Nanobody swaps against a bacterial GNAT family acetyltransferase

A tryptophan flanked by glutamates on a helix is the most distinctive residue of this site on a bacterial GNAT family acetyltransferase, with a strand running alongside. The binder was a 113-residue nanobody, numbered sequentially rather than by an antibody scheme. Every structure and outcome here was computed, and none was tested experimentally.

Target: MKRIEDKDILPYNFFAYKGIYTGALGNMRYRIWRTGEKPDFILVACAWAGPMAYAYIPDEDKTTAEFEASEEGRLAAIEWLNEEYEKGSWEPKEH

Starting nanobody: EVQLVESGGGVVQPGGSLRLSCVASRIGYNLDFTAWYRQTPGNQRDWLATISSSGKTIYADSVKGRFTVSRDNAKNTVYLQMNSLRPEDTALYYCRDLRRGYWGQGTLVTVSS

Co-folded model of the target and the binder:
């Protein structure tokens, strides 16, 4: 199955210079950014069910995690997004 | 509020082994992605290893091959197995829950002959 690879996400410096990365894996939309203040920066990853953009999704419909503000944290964030995707909660719901 | 609790620190001779444990203080709080750090006096904390919810691991080069992070989700516990310990591994060891950024108070490991 499809997954997010290391090369699919920009290197840590993109985030260190205030970059915000957004993407999708199937129906799972995601956003990665750095936040906080020196020396306590963190890297945040957020995922939600598409198709709407981050700003239109209530916080209770988003799942987030915090990581080291570093290249290792970026790698951990990518793994977290893939594990959230494999949980299967991102498909449109039908009843 | 949730506080993480490290245990298993102590005094050990060079070449010895210790296993550290990390649990959450609140019943019902499940550890997610969890990381281990250590800190020596006068230095910033150093990241050592991260373990995913499914058990995938990432290690700092300084401990790769000697330290193993693992988890037992039934017990809601994350472990750090430290082997071939050296005097430079003497430090205060912390775990951190990455979903919420919670830290523990630390457990002291002393490696001394």
């Amino acid at each position: 199955m499809k997954r997010i690879e290391d090369k699919d996400i920009l290197p840590y410096n993109f985030f260190a210079y205030k970059g915000i990365y957004t993407g999708a894996l199937g129906n799972m939309r995601y956003r990665i950014w750095r936040t906080g203040e020196k020396p306590d920066f963190i890297l945040v990853a957020c995922a939600w069910a598409g198709p709407m953009a981050y700003a239109y999704i209530p916080d209770e419909d988003k799942t987030t995690a915090e990581f080291e503000a570093s290249e290792e944290g970026r790698l951990a964030a990518i793994e977290w997004l893939n594990e959230e995707y494999e949980k299967g909660s991102w498909e449109p719901k039908e009843h | 509020e949730v506080q993480l609790v490290e245990s298993g620190g102590g005094v050990v001779q060079p070449g010895g082994s210790l296993r550290l444990s990390c649990v959450a203080s609140r019943i019902g709080y499940n550890l997610d992605f969890t990381a281990w750090y250590r800190q020596t006096p006068g230095n910033q904390r150093d990241w050592l290893a991260t373990i995913s919810s499914s058990g995938k691991t990432i290690y700092a080069d300084s401990v790769k091959g000697r330290f193993t992070v693992s988890r037992d989700n039934a017990k809601n516990t994350v472990y750090l197995q430290m082997n071939s310990l050296r005097p430079e591994d003497t430090a205060l060891y912390y775990c951190r829950d990455l979903r919420r950024g919670y830290w523990g108070q630390g457990t002291l490991v002393t490696v001394s002959s």

Each round changed the running best and was compared with it. Swapped residues always belong to the nanobody.

Round 1 tried S52K/S53H in CDR2, where S52 hydrogen-bonded to target E83 and S53 grazed it. The pair was predicted to reduce affinity sharply. No reliable pose emerged, perhaps because larger side chains crowded the helix.

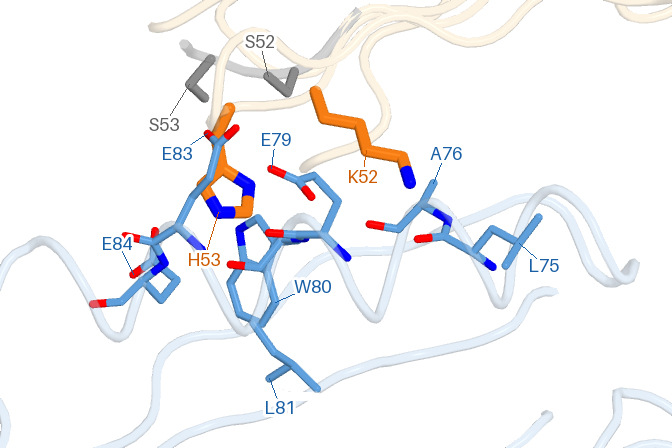
S52K/S53H near target E79, W80 and E83, with old side chains gray, new ones orange and target residues blue. Throughout, dashed lines are the polar contacts of just the one model drawn; the text goes by what most predictions agree on, which may be fewer bonds.

Round 2 tried R99D in CDR3. The arginine hydrogen-bonded to target T63 and formed a salt bridge with E84, while lying near the like-charged K87. With R99D, modelled binding weakened greatly. The complex could not be placed with confidence, and adding a carboxylate near E84 plausibly caused repulsion.

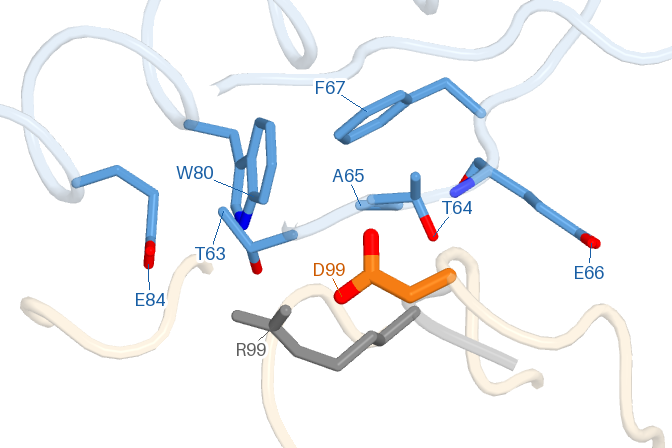
R99D near target T63, W80 and E84.

Round 3 combined F33G/R100Y. F33, in CDR1, rested against target E79, W80 and E83, whereas R100, in CDR3, had no lasting contact. The variant came out as strongly affinity-lowering in the prediction, with no dependable pose. Losing the ring's packing was the likelier cause, though neither swap was tested alone.

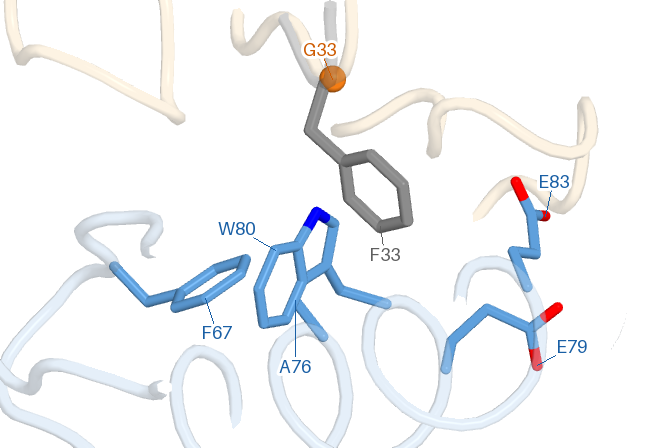
F33G near target E79, W80 and E83.

Round 4 tried D32Y/K56A. D32, in CDR1, brushed target W80, and K56, in CDR2, packed and paired its charge with E79, close to the positive R3. The swaps greatly reduced predicted affinity and left the pose uncertain. Alanine could not keep the salt bridge, but the tyrosine may also have hurt.

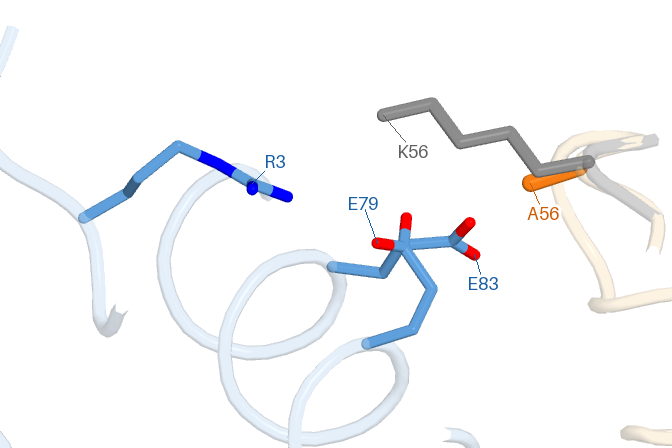
K56A near target R3, E79 and E83.

Round 5 returned to the two serines beside target E83 with S52N/S53I. Computed binding became much weaker, and no convincing complex formed. Asparagine can hydrogen-bond, so polarity at 52 apparently was not enough, at least with isoleucine next door.

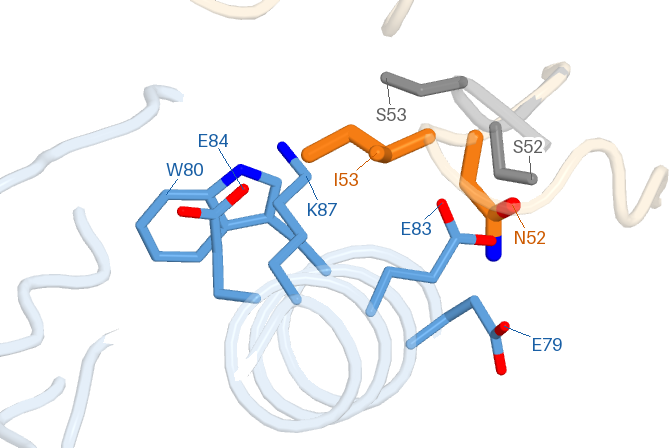
S52N/S53I near target W80, E83 and E84.

Round 6 paired S52R/I58L, replacing the serine bonded to target E83 and a CDR2 isoleucine lying against L75 and A76. The variant was predicted to be strongly affinity-lowering and had no settled pose. Either arginine's bulk or leucine's different branching could have spoiled the fit.

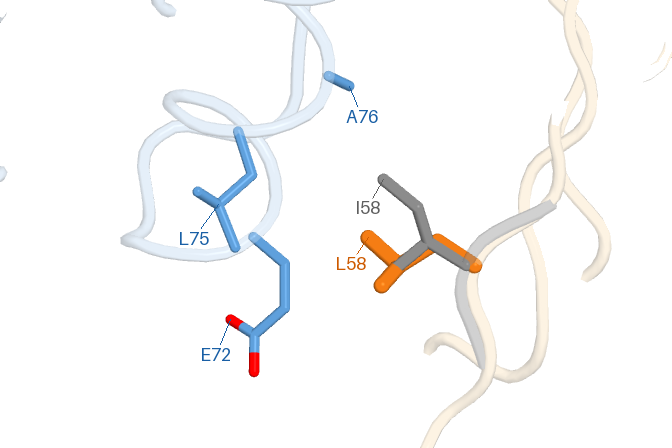
I58L near target E72, L75 and A76.

Round 7 tested D32I alone, at the aspartate that only skimmed target W80. The swap cut predicted affinity heavily, leaving no trustworthy pose. So light a contact did not explain the loss, although the aspartate may have supported the loop's shape.

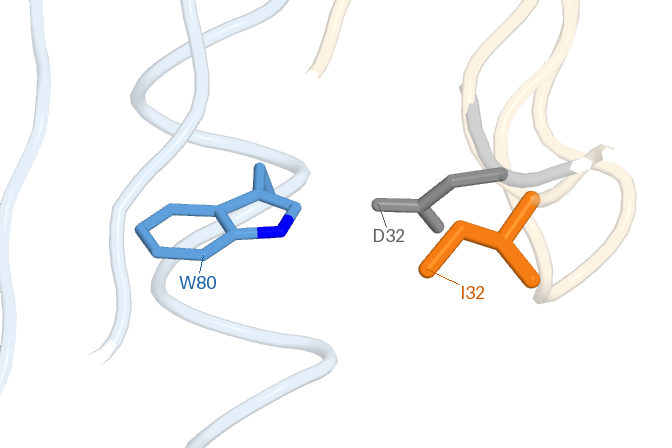
D32I near target W80.

Round 8 tried D32N/I58Y, changing that aspartate and the isoleucine against target L75 and A76. Modelled binding weakened, less drastically than in earlier rounds, and the pose was again unresolved. Lost charge at 32 or excess bulk at 58 might have been responsible.

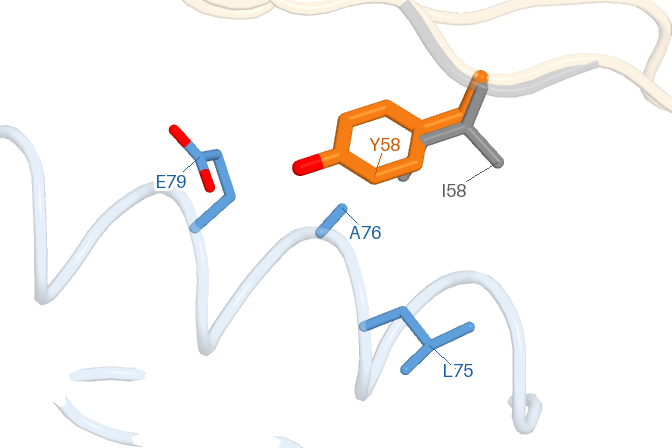
I58Y near target L75, A76 and E79.

Round 9 tried S54K in CDR2, where the serine hydrogen-bonded to target E83 through both backbone and side chain. The variant was computed to be strongly affinity-enhancing and became the running best. K54 lay against E83 and reached a salt bridge with target E86, while binder I58 gained packing on E72. A longer side chain probably covered more of the helix, and its charge suited the acidic surroundings.

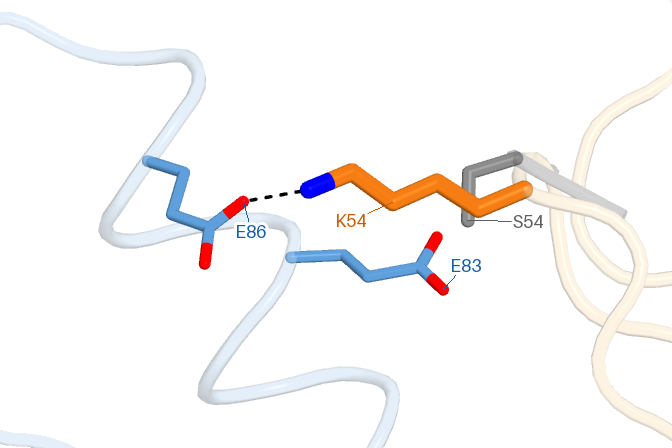
S54K near target E83 and E86.

Round 10 added S53G/Y59F, both in CDR2. By then S53 made a backbone hydrogen bond to target E83, and Y59 grazed E72. The pair enhanced predicted affinity and was carried forward. Both contacts persisted, and binder D32 moved near the like-charged E83, so the contacts did not explain the gain. Glycine may have eased the turn, but its effect was not isolated.

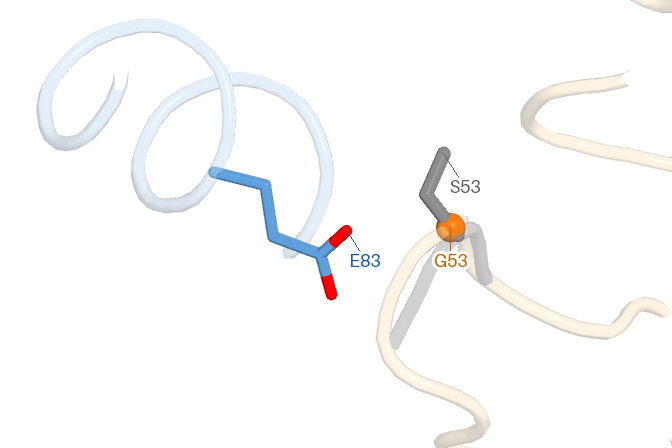
S53G near target E83.

Round 11 tried L98F in CDR3. The leucine packed against target F67 and made a backbone-to-backbone hydrogen bond with E66. With L98F, predicted binding fell steeply. The phenylalanine sat against target E72 and A76 instead, and both original contacts were gone. The ring apparently could not be accommodated while the loop stayed paired with the strand.

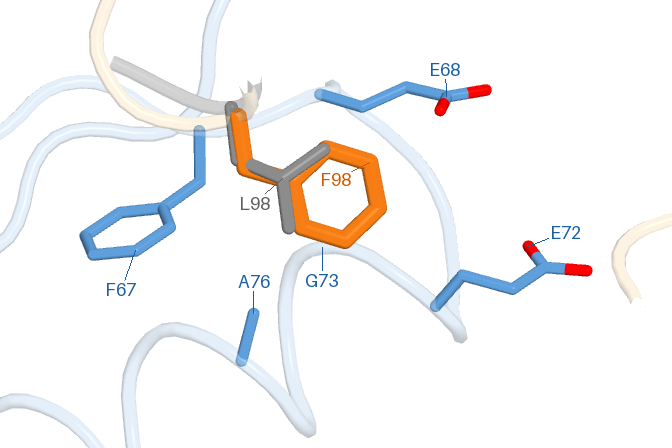
L98F near target F67, E72 and A76.

Round 12 combined K54L/R99Q. K54 had packing and a backbone hydrogen bond with target E83, plus the E86 salt bridge. R99 had by now lost its earlier bonds and merely sat near the like-charged K87. The variant was affinity-enhancing in the model and became the running best. L54 kept both E83 contacts without the salt bridge, suggesting that packing mattered more than charge there. Q99 hydrogen-bonded to target T63 and W80 and lay against the tryptophan. A neutral amide plausibly suited a spot between opposite charges, though the two swaps shared the credit.

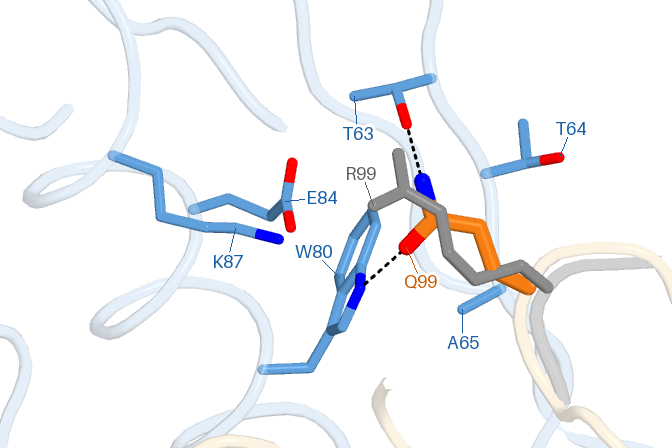
R99Q near target T63, W80, E84 and K87.

Round 13 tried D32W/L98M. D32 now formed a salt bridge with target K87, despite nearby E83 and E84, and L98 still held E66 and F67. The swaps reduced computed affinity severely, with no reliable pose. Losing the charge pair or the leucine's fit could have been to blame.

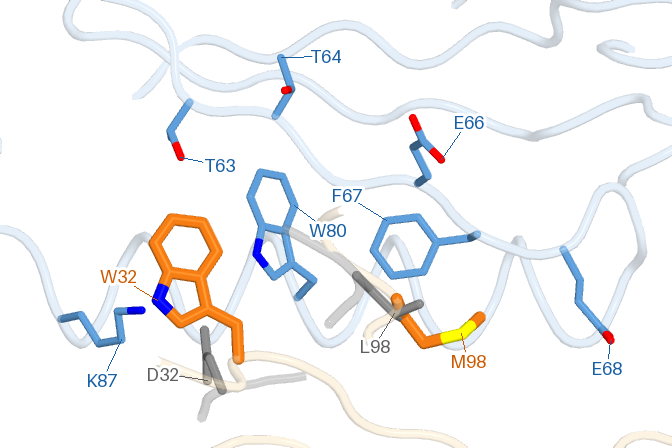
D32W/L98M near target E66, F67, W80 and K87.

Round 14 tried S52V/I58V. S52 still bonded to target E83, and I58 covered E72, L75 and A76. Predicted binding weakened greatly, and the placement was uncertain. Valine offered no hydroxyl at 52 and less packing surface at 58, and either might have mattered.

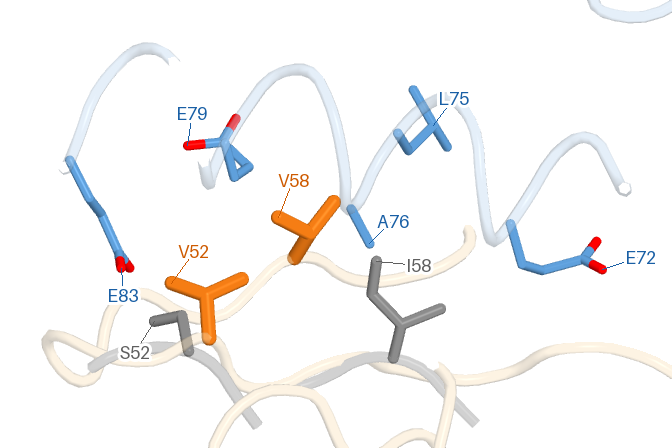
S52V/I58V near target E72, L75, A76 and E83.

Round 15 tried D32Y/F59Y, replacing the partner of target K87 and restoring tyrosine where F59 brushed E72. The variant was modelled as strongly affinity-lowering and lacked a dependable pose. Since Y59 had been tolerated earlier, D32Y was the stronger suspect.

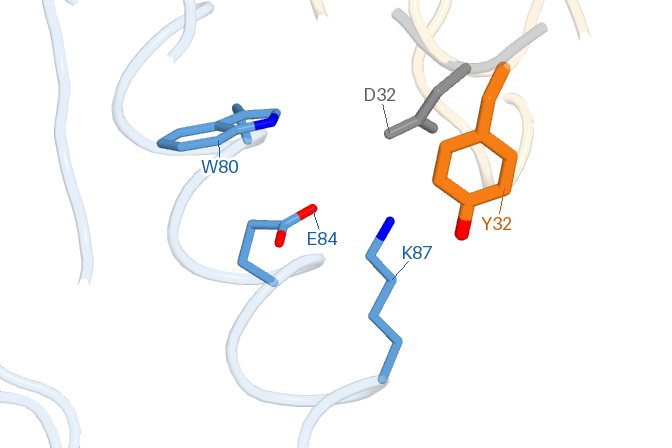
D32Y near target W80, E84 and K87.

Round 16 tried T50H/R96K. T50, in CDR2, had no persistent target contact, while R96, in CDR3, formed a salt bridge with target E66. The pair greatly reduced predicted affinity, and no clear pose emerged. Lysine kept the charge, so its shorter reach or crowding by histidine may have been the trouble.

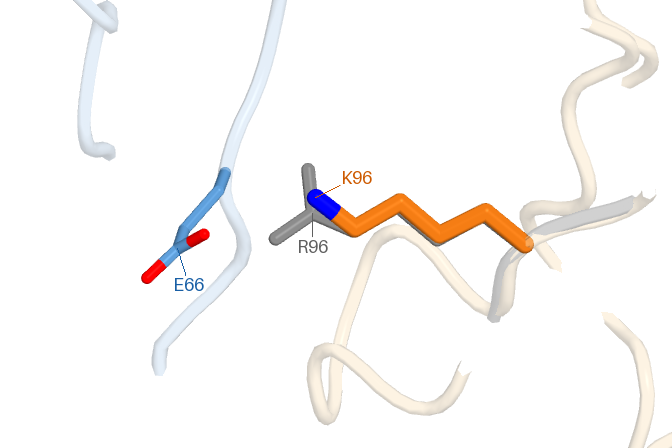
R96K near target E66.

Round 17 tried G53K/F59I. G53 bonded to target E83 through its backbone, and F59 touched E72 lightly. With these swaps, computed binding dropped sharply and the pose was unresolved. Position 53 may have had little room, as the earlier histidine and isoleucine also suggested, but it was never changed alone.

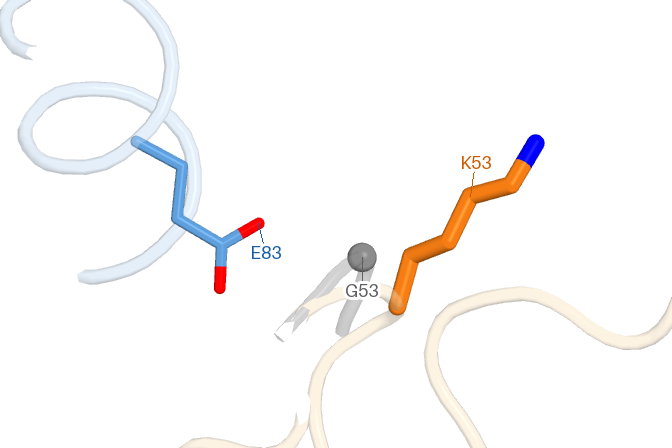
G53K near target E83.

The best design overall came from round 12 and carried S53G/S54L/Y59F/R99Q. It was predicted to bind far better than the start, with a confidently modelled interface.

Final nanobody: EVQLVESGGGVVQPGGSLRLSCVASRIGYNLDFTAWYRQTPGNQRDWLATISGLGKTIFADSVKGRFTVSRDNAKNTVYLQMNSLRPEDTALYYCRDLQRGYWGQGTLVTVSS

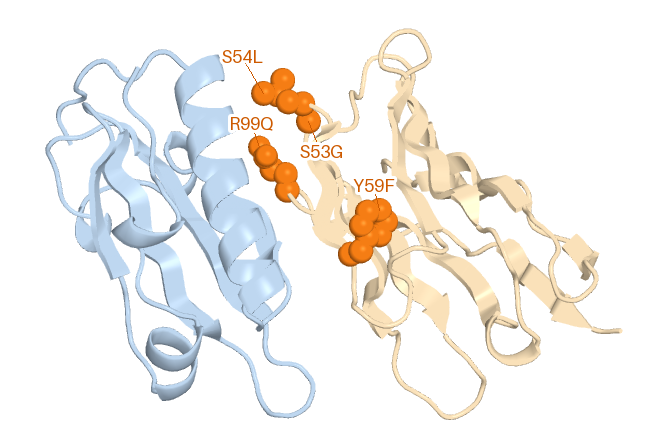
The final complex, with the target pale blue, the binder pale orange and side chains that differ from the start as orange spheres.

Against this target, the predictions favor gripping the helix and the neighboring strand together. On the helix, binder F33 supplied an aromatic ring against target E79, W80 and E83, also reaching F67, and I58 supplied branched packing against E72, L75 and A76. Around target E83, they favor small residues at binder 52 and 53, with a hydroxyl at 52, and a longer side chain at 54, either lysine or leucine. Along the strand, they favor leucine at binder 98 for target E66 and F67, and neutral glutamine at 99 for T63 and W80.

Binder D32, K56 and R96 supplied charges complementary to target K87, E79 and E66, respectively, and framework Y37 and W47 supported the interface around target E68 and E72. The clearest things to avoid, each tested alone, were aspartate at 99, phenylalanine at 98 and isoleucine at 32. Every other replacement of D32 also fared poorly, as did bulk at 52 or 53 and changes to F33, K56, I58 or R96, but those warnings rest on paired swaps and are less certain.